The target was a carrier domain-containing protein, or possibly one domain of it: MERNEVLEQLQGIFRSVLNEPELQLNFDMSTNDIDNWDSITNMTIISEIESRYGIHFKMRDIIKSKNVGDMCDVIIRNS

The starting antibody Fv had heavy (H:) and light (L:) chains, each numbered sequentially: VH: QVQLQQSGPRLVRPSQTLSLTCAISGDSVNAEDILWSWIRQSPSRGLEWLGRTLYDDKFYNEYAVSVKSRITVNPDTSRNQFTLQLNSVTPEDTALYYCARSDEEYSDWLLDYWGQGTLVTVSS VL: QSALTQPASVSGSPGQSITISCTGTSSEVAGLRDITWYQQHPDKAPKVLLYYVDKRFSGVSSRFSGSKSGNTASLTISGLQAEDQADYHCSSPGGFMQLVFGGGTKLTVL

This is the structural model for those sequences.
Amino acid sequence: MERNEVLEQLQGIFRSVLNEPELQLNFDMSTNDIDNWDSITNMTIISEIESRYGIHFKMRDIIKSKNVGDMCDVIIRNS
Amino acid sequence: QVQLQQSGPRLVRPSQTLSLTCAISGDSVNAEDILWSWIRQSPSRGLEWLGRTLYDDKFYNEYAVSVKSRITVNPDTSRNQFTLQLNSVTPEDTALYYCARSDEEYSDWLLDYWGQGTLVTVSS
Amino acid sequence: QSALTQPASVSGSPGQSITISCTGTSSEVAGLRDITWYQQHPDKAPKVLLYYVDKRFSGVSSRFSGSKSGNTASLTISGLQAEDQADYHCSSPGGFMQLVFGGGTKLTVL
């Protein structure tokens, strides 16, 4: 999977979970850039990613992820 | 076989710091796929997860919101153990305390090995 | 006041099947994707039975099974035995990177 393909798929998940249908996601975005993206919604987003890709985010991967790009890289590494 | 052996005082006075140790055999406190937790159990609150530590190039800690301002978990690789410190205790901290392990191969949240438990009473 | 609600007690007779429920009562535990079930006999630490809702931990009898529907996970014990008399706990990850336990269910085997 290419990084840009994963980003586009994550954008759909973020829009749905955060109820932000116009959200434009990029690799550098973090919880500081998106008001509705907090600890609670992050766990929902991670759960949706795990379901979609059939993968499991390890706690270490969640803790070390600073931005959307890091999340994409975890998905690619574990797919 | 992994074994977790707990130690520490059973009686702590209010406002003092509760300190417990969990010594590990059959595994390492800095094992990269392993997480180490503290849990307590009381009749009024049931089982409560308190916090954990894990190693990935350095130790990372996560704490329960309810105790985050008072808790520290300290891993010690030289003694192969991890400690719980809970500051400013009250009688509501009276509980049976456990340490436990999670193996990321199963689930980050699955506690597969538990210590024997230490009943800590907080009383004057 | 756990975000996971379990019945306080359940009873059954030897040979019957019983079910223990675990219901998520807040958005923090909605979806119940990573439910773990524990058995706890008196004066002993909890022992894992199931994880990820329905996967049996190593060495656990096939009499123990799990399922979920909506925000309710269920532990089913078939062919109930006297040794099954114990406390049962469910757990789920919650928001803010927390682990949440249900209040526990005391199973009595009559």

All structures and binding effects were predicted from computer models rather than measured.

The first candidate put lysine in place of L:Arg33, a CDR-L1 residue that lay against target Ser47. The change was computed to be unfavorable and was dropped. No reliable pose emerged, so it was unclear why keeping the positive charge was not enough.

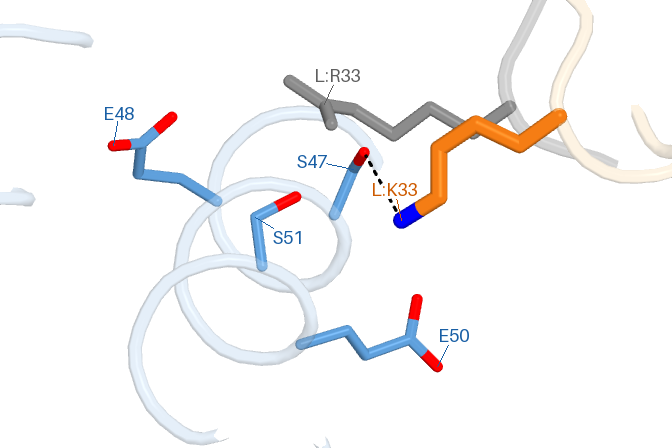
Lysine (orange) in place of L:Arg33 (gray), with target Ser47, Glu48, Glu50 and Ser51 (blue). Dashes in these pictures mark polar contacts in a single prediction; some don't hold up in repeat predictions, and the text doesn't count them.

Next came leucine in place of H:Glu104 in CDR-H3, which touched target Lys58 and formed a salt bridge with target Arg60. The computed effect was unfavorable, and glutamate stayed. The complex could not be modelled with confidence, but losing an acid beside two basic residues was a plausible cost.

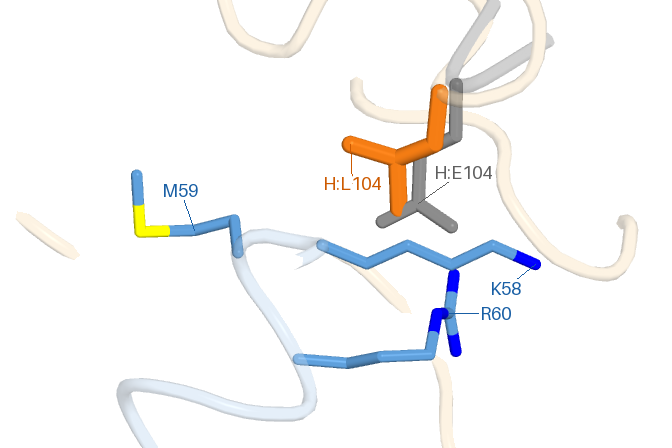
Leucine in place of H:Glu104, overlaid on the parent's pose, with target Lys58, Met59 and Arg60.

In CDR-L3, phenylalanine was tried in place of L:Met97, which contacted target Met59, Ile62 and Ile63. This change was computed to be favorable and entered the parent sequence. The ring rested on target Ile62, while L:Arg33 gained contact with target Met43 and H:Glu62 left target Ile63. A rigid ring may have suited this hydrophobic patch better than flexible methionine, though the contacts alone did not explain the gain.

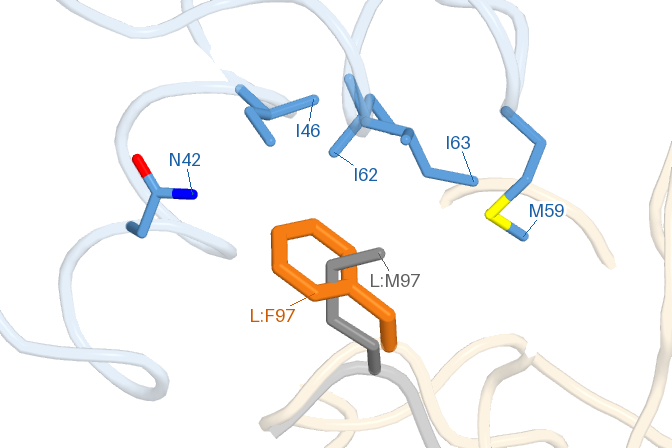
Phenylalanine in place of L:Met97, with target Ile46, Met59, Ile62 and Ile63.

Phenylalanine was then put in place of L:Glu28, which grazed target Ile40 and Met43 from CDR-L1. The prediction was unfavorable, so the parent sequence stood. The ring found no lasting partner, and L:Arg33 lost target Met43. New heavy-chain contacts with target Met59 and Arg60 apparently did not compensate.

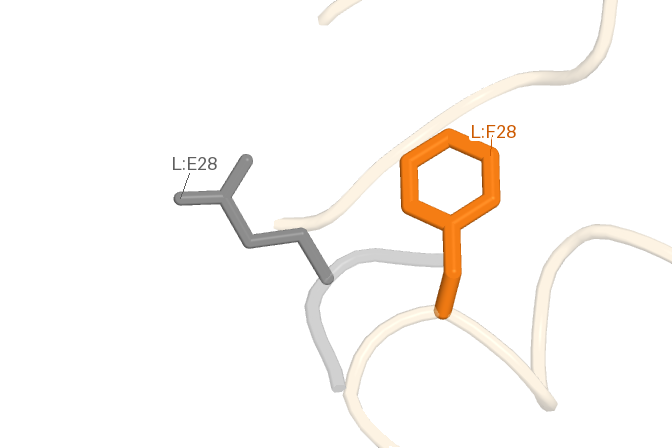
Phenylalanine in place of L:Glu28, with the parent overlaid on the new pose and no target residue close enough to show.

Another candidate carried valine in place of L:Pro93, a CDR-L3 residue in marginal contact with target Met43. It was computed to be about neutral and was not kept. Valine also only brushed that methionine, suggesting that neither side chain contributed much.

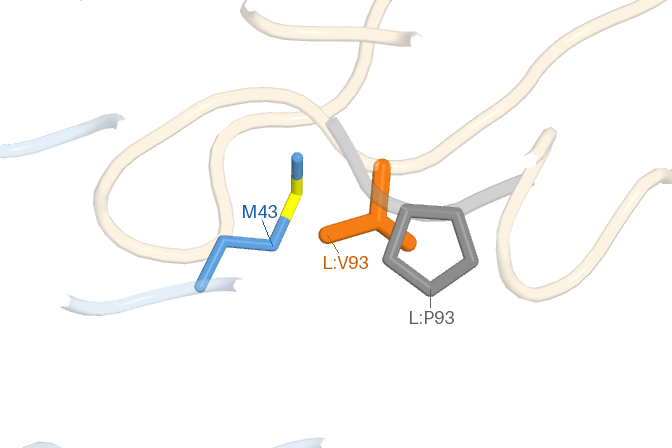
Valine in place of L:Pro93, with target Met43.

In CDR-H2, H:Asp56 lay against target Arg60 and Lys64 and formed salt bridges with both. Proline in its place was computed to be strongly unfavorable and was discarded. There was no dependable pose to inspect, but proline removed the charge needed for those bridges and may also have distorted the loop.

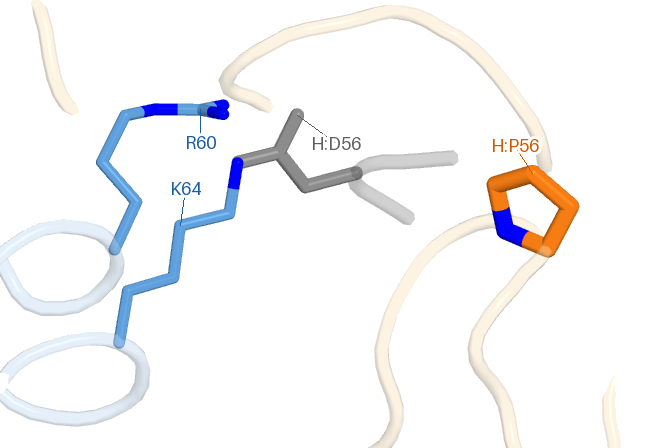
Proline in place of H:Asp56, overlaid on the parent's pose, with target Arg60 and Lys64.

Tyrosine was next tried in place of L:Asp34, a CDR-L1 residue with no consistent target contact. The computed effect was strongly favorable, and the change joined the parent sequence. Tyrosine lay across target Met43, Ser47 and Glu50 and hydrogen-bonded to the glutamate. Elsewhere, H:Asp33, H:Glu104 and H:Trp109 gained contacts with target Lys58, His56 and Met43, respectively. The ring probably filled space along the helix, while offering a hydrogen-bond donor to an acid that aspartate would tend to repel.

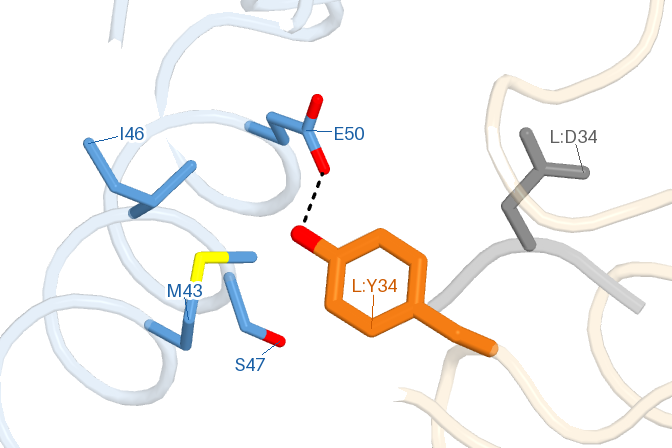
Tyrosine in place of L:Asp34, with target Met43, Ile46, Ser47 and Glu50.

The following candidate had proline in place of L:Phe57, which made no stable contact from CDR-L2. The prediction was essentially unchanged, and phenylalanine was retained. Proline did not engage the target either, which probably explained the indifference.

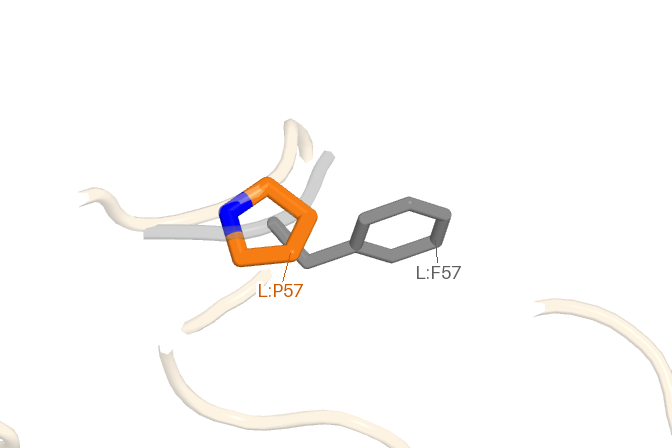
Proline in place of L:Phe57, with no target residue close enough to show.

Lysine in place of L:Arg33 was tested again, now that the arginine lay against target Glu50 in a salt bridge. This time the change was computed to be roughly neutral, and it was not adopted. Lysine kept the bridge and hydrogen-bonded to the backbone of target Ser47, although H:Trp109 lost target Met43. The effect of this substitution seemed to depend on its surroundings, with either base serving once an acidic partner was engaged.

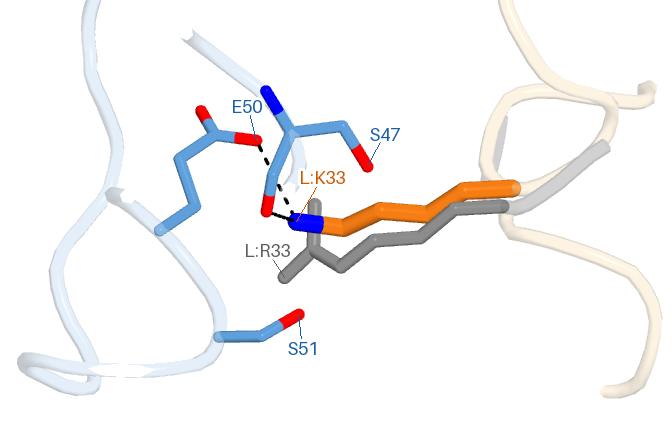
Lysine in place of L:Arg33, with target Ser47, Glu50 and Ser51.

Leucine then went in place of L:Tyr34, which covered target Met43, Ser47 and Glu50 and hydrogen-bonded to the last of these. Computed to be strongly unfavorable, the change was rejected. The pose was uncertain, but the results for leucine and aspartate together suggested a need for tyrosine's reach, ring or hydroxyl, beyond simply removing a negative charge.

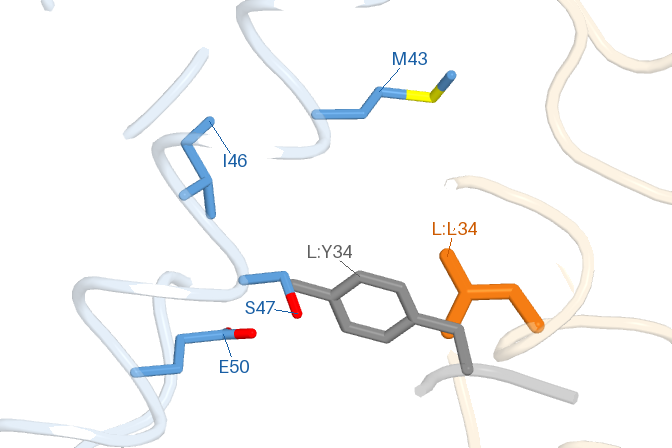
Leucine in place of L:Tyr34, with target Met43, Ile46, Ser47 and Glu50.

Also in CDR-L1, proline was put in place of L:Ala30, which touched target Met43. This candidate was computed to be favorable and became the parent sequence. Proline reached both Met43 and Thr44 of the target, and L:Arg33 settled against target Ser47, although H:Arg52 and L:Phe97 lost contact with target Met59. The ring probably added packing surface and may have steadied the loop.

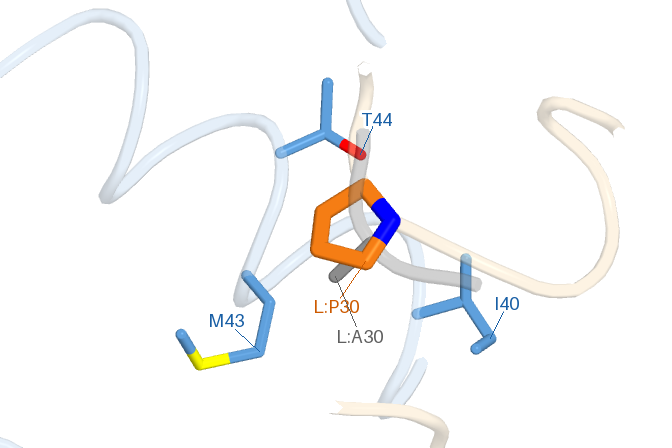
Proline in place of L:Ala30, with target Ile40, Met43 and Thr44.

In CDR-H3, H:Leu111 had no persistent contact with the target. Phenylalanine in its place gave an unfavorable prediction and was set aside. The new residue also lacked a target partner, and H:Trp109 lost target Met43, so the extra bulk may have shifted the loop.

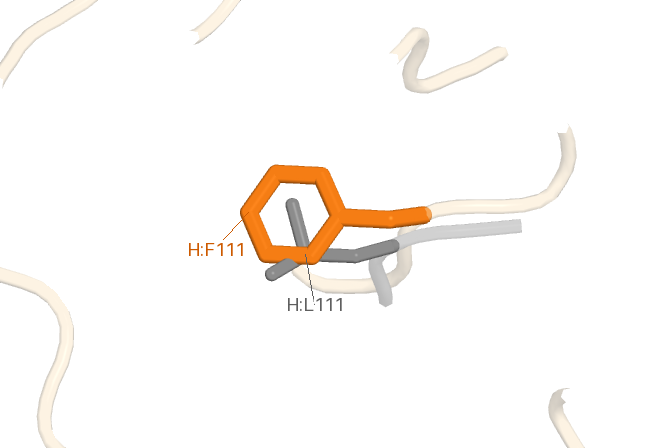
Phenylalanine in place of H:Leu111, with no target residue close enough to show.

The same loop next received phenylalanine in place of H:Trp109, which spanned target Met43 and Met59. The effect was computed to be unfavorable, and tryptophan stayed. Phenylalanine held only target Met59, while L:Tyr34 lost its packing against target Met43 and Ser47. Despite new contacts elsewhere, the smaller ring seemed a poor substitute for one that could bridge both methionines.

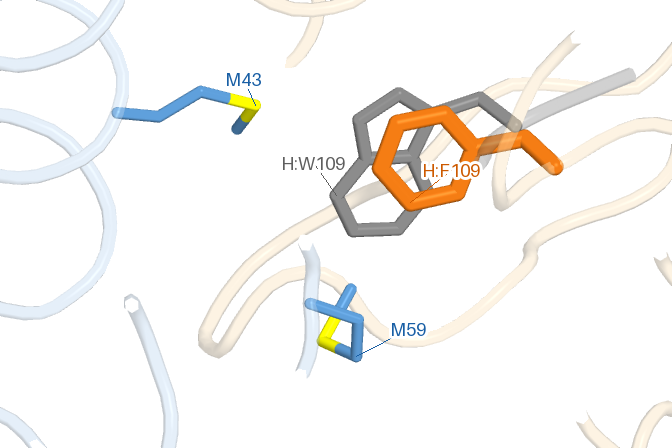
Phenylalanine in place of H:Trp109, with target Met43 and Met59.

Tyrosine was tried in place of L:Glu28, which by now only skimmed target Ile40. The change was computed to be unfavorable and was not carried forward. Tyrosine did pack against that isoleucine, and H:Tyr55 gained a backbone hydrogen bond with target Arg60, so the contacts did not explain the result. Since phenylalanine had also fared worse here, the position may prefer a charged or less bulky residue.

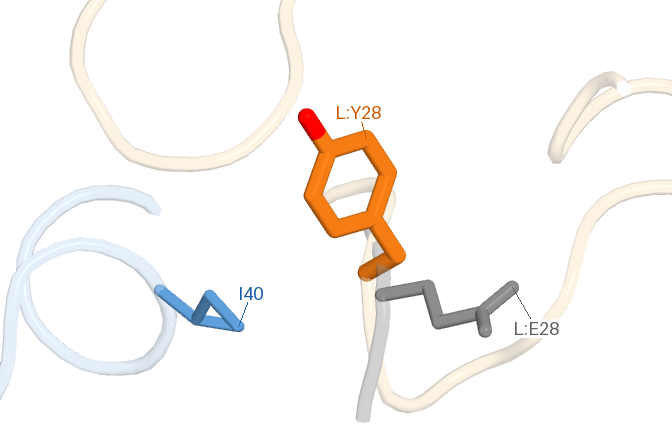
Tyrosine in place of L:Glu28, with target Ile40.

In CDR-H1, leucine went in place of H:Ile34, which had no regular target partner. The computed effect was negligible, leaving the parent sequence as it was. Leucine likewise made no lasting contact. H:Asp33 lost a salt bridge to target Arg60 and H:Asp56 its packing on target Lys64, yet the two similar hydrophobic residues appeared interchangeable.

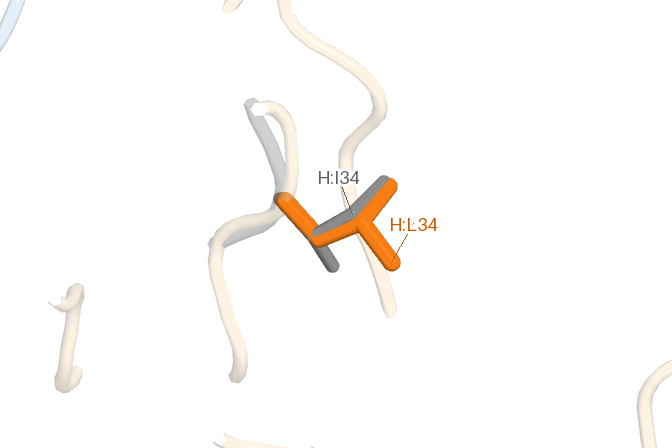
Leucine in place of H:Ile34, with no target residue close enough to show.

Threonine was put in place of the neighboring H:Asp33, which formed a salt bridge with target Arg60. This was computed to be strongly unfavorable, and aspartate remained. Threonine did not hold the target, and H:Asp108, H:Trp109 and L:Tyr34 lost contacts with target His56, Met43 and Ser47, respectively. Because the bridge had vanished at little cost in the previous candidate, the penalty probably reflected loss of the charge itself or the wider rearrangement.

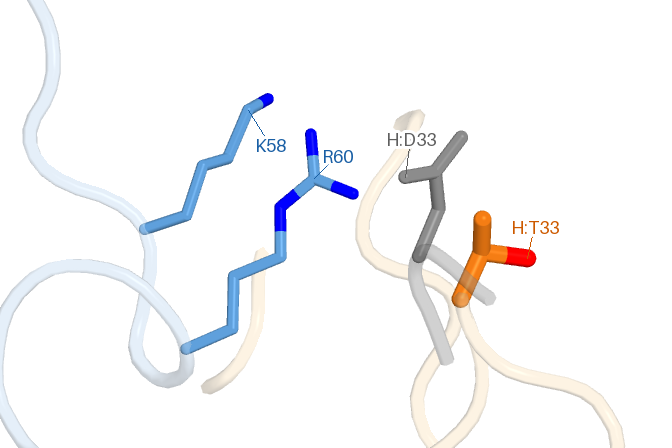
Threonine in place of H:Asp33, with target Lys58 and Arg60.

The best design carried phenylalanine in place of L:Met97, tyrosine in place of L:Asp34 and proline in place of L:Ala30. It was computed to be far more favorable than the start, with a confidently modelled interface.

Its sequence was: VH: QVQLQQSGPRLVRPSQTLSLTCAISGDSVNAEDILWSWIRQSPSRGLEWLGRTLYDDKFYNEYAVSVKSRITVNPDTSRNQFTLQLNSVTPEDTALYYCARSDEEYSDWLLDYWGQGTLVTVSS VL: QSALTQPASVSGSPGQSITISCTGTSSEVPGLRYITWYQQHPDKAPKVLLYYVDKRFSGVSSRFSGSKSGNTASLTISGLQAEDQADYHCSSPGGFFQLVFGGGTKLTVL

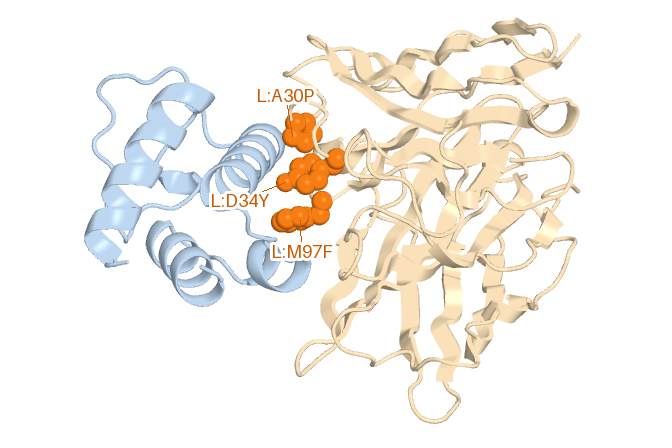
The final complex, with the target in pale blue, the binder in pale orange and the changed side chains as orange spheres.

Against this target, the predictions favored acids at H:Asp33, H:Asp56 and H:Glu104, facing the basic patch of target Lys58, Arg60 and Lys64. In the final model, H:Asp108 also hydrogen-bonded to target His56 and the backbone of target Met59. For the hydrophobic surface they favored rings, with H:Trp109 across target Met43 and Met59, L:Phe97 on target Ile62, and L:Pro30 on target Met43 and Thr44. Around target Ser47 and Glu50 they favored the combined packing and hydrogen bonding of L:Tyr34, beside a positive residue such as L:Arg33.

The predictions argued against removing the acids facing the basic patch, shrinking H:Trp109, or giving up L:Tyr34 for an aliphatic or acidic residue. They also disfavored aromatic bulk at L:Glu28 and H:Leu111, so added rings appeared useful only where they fitted the target without disturbing their neighbors.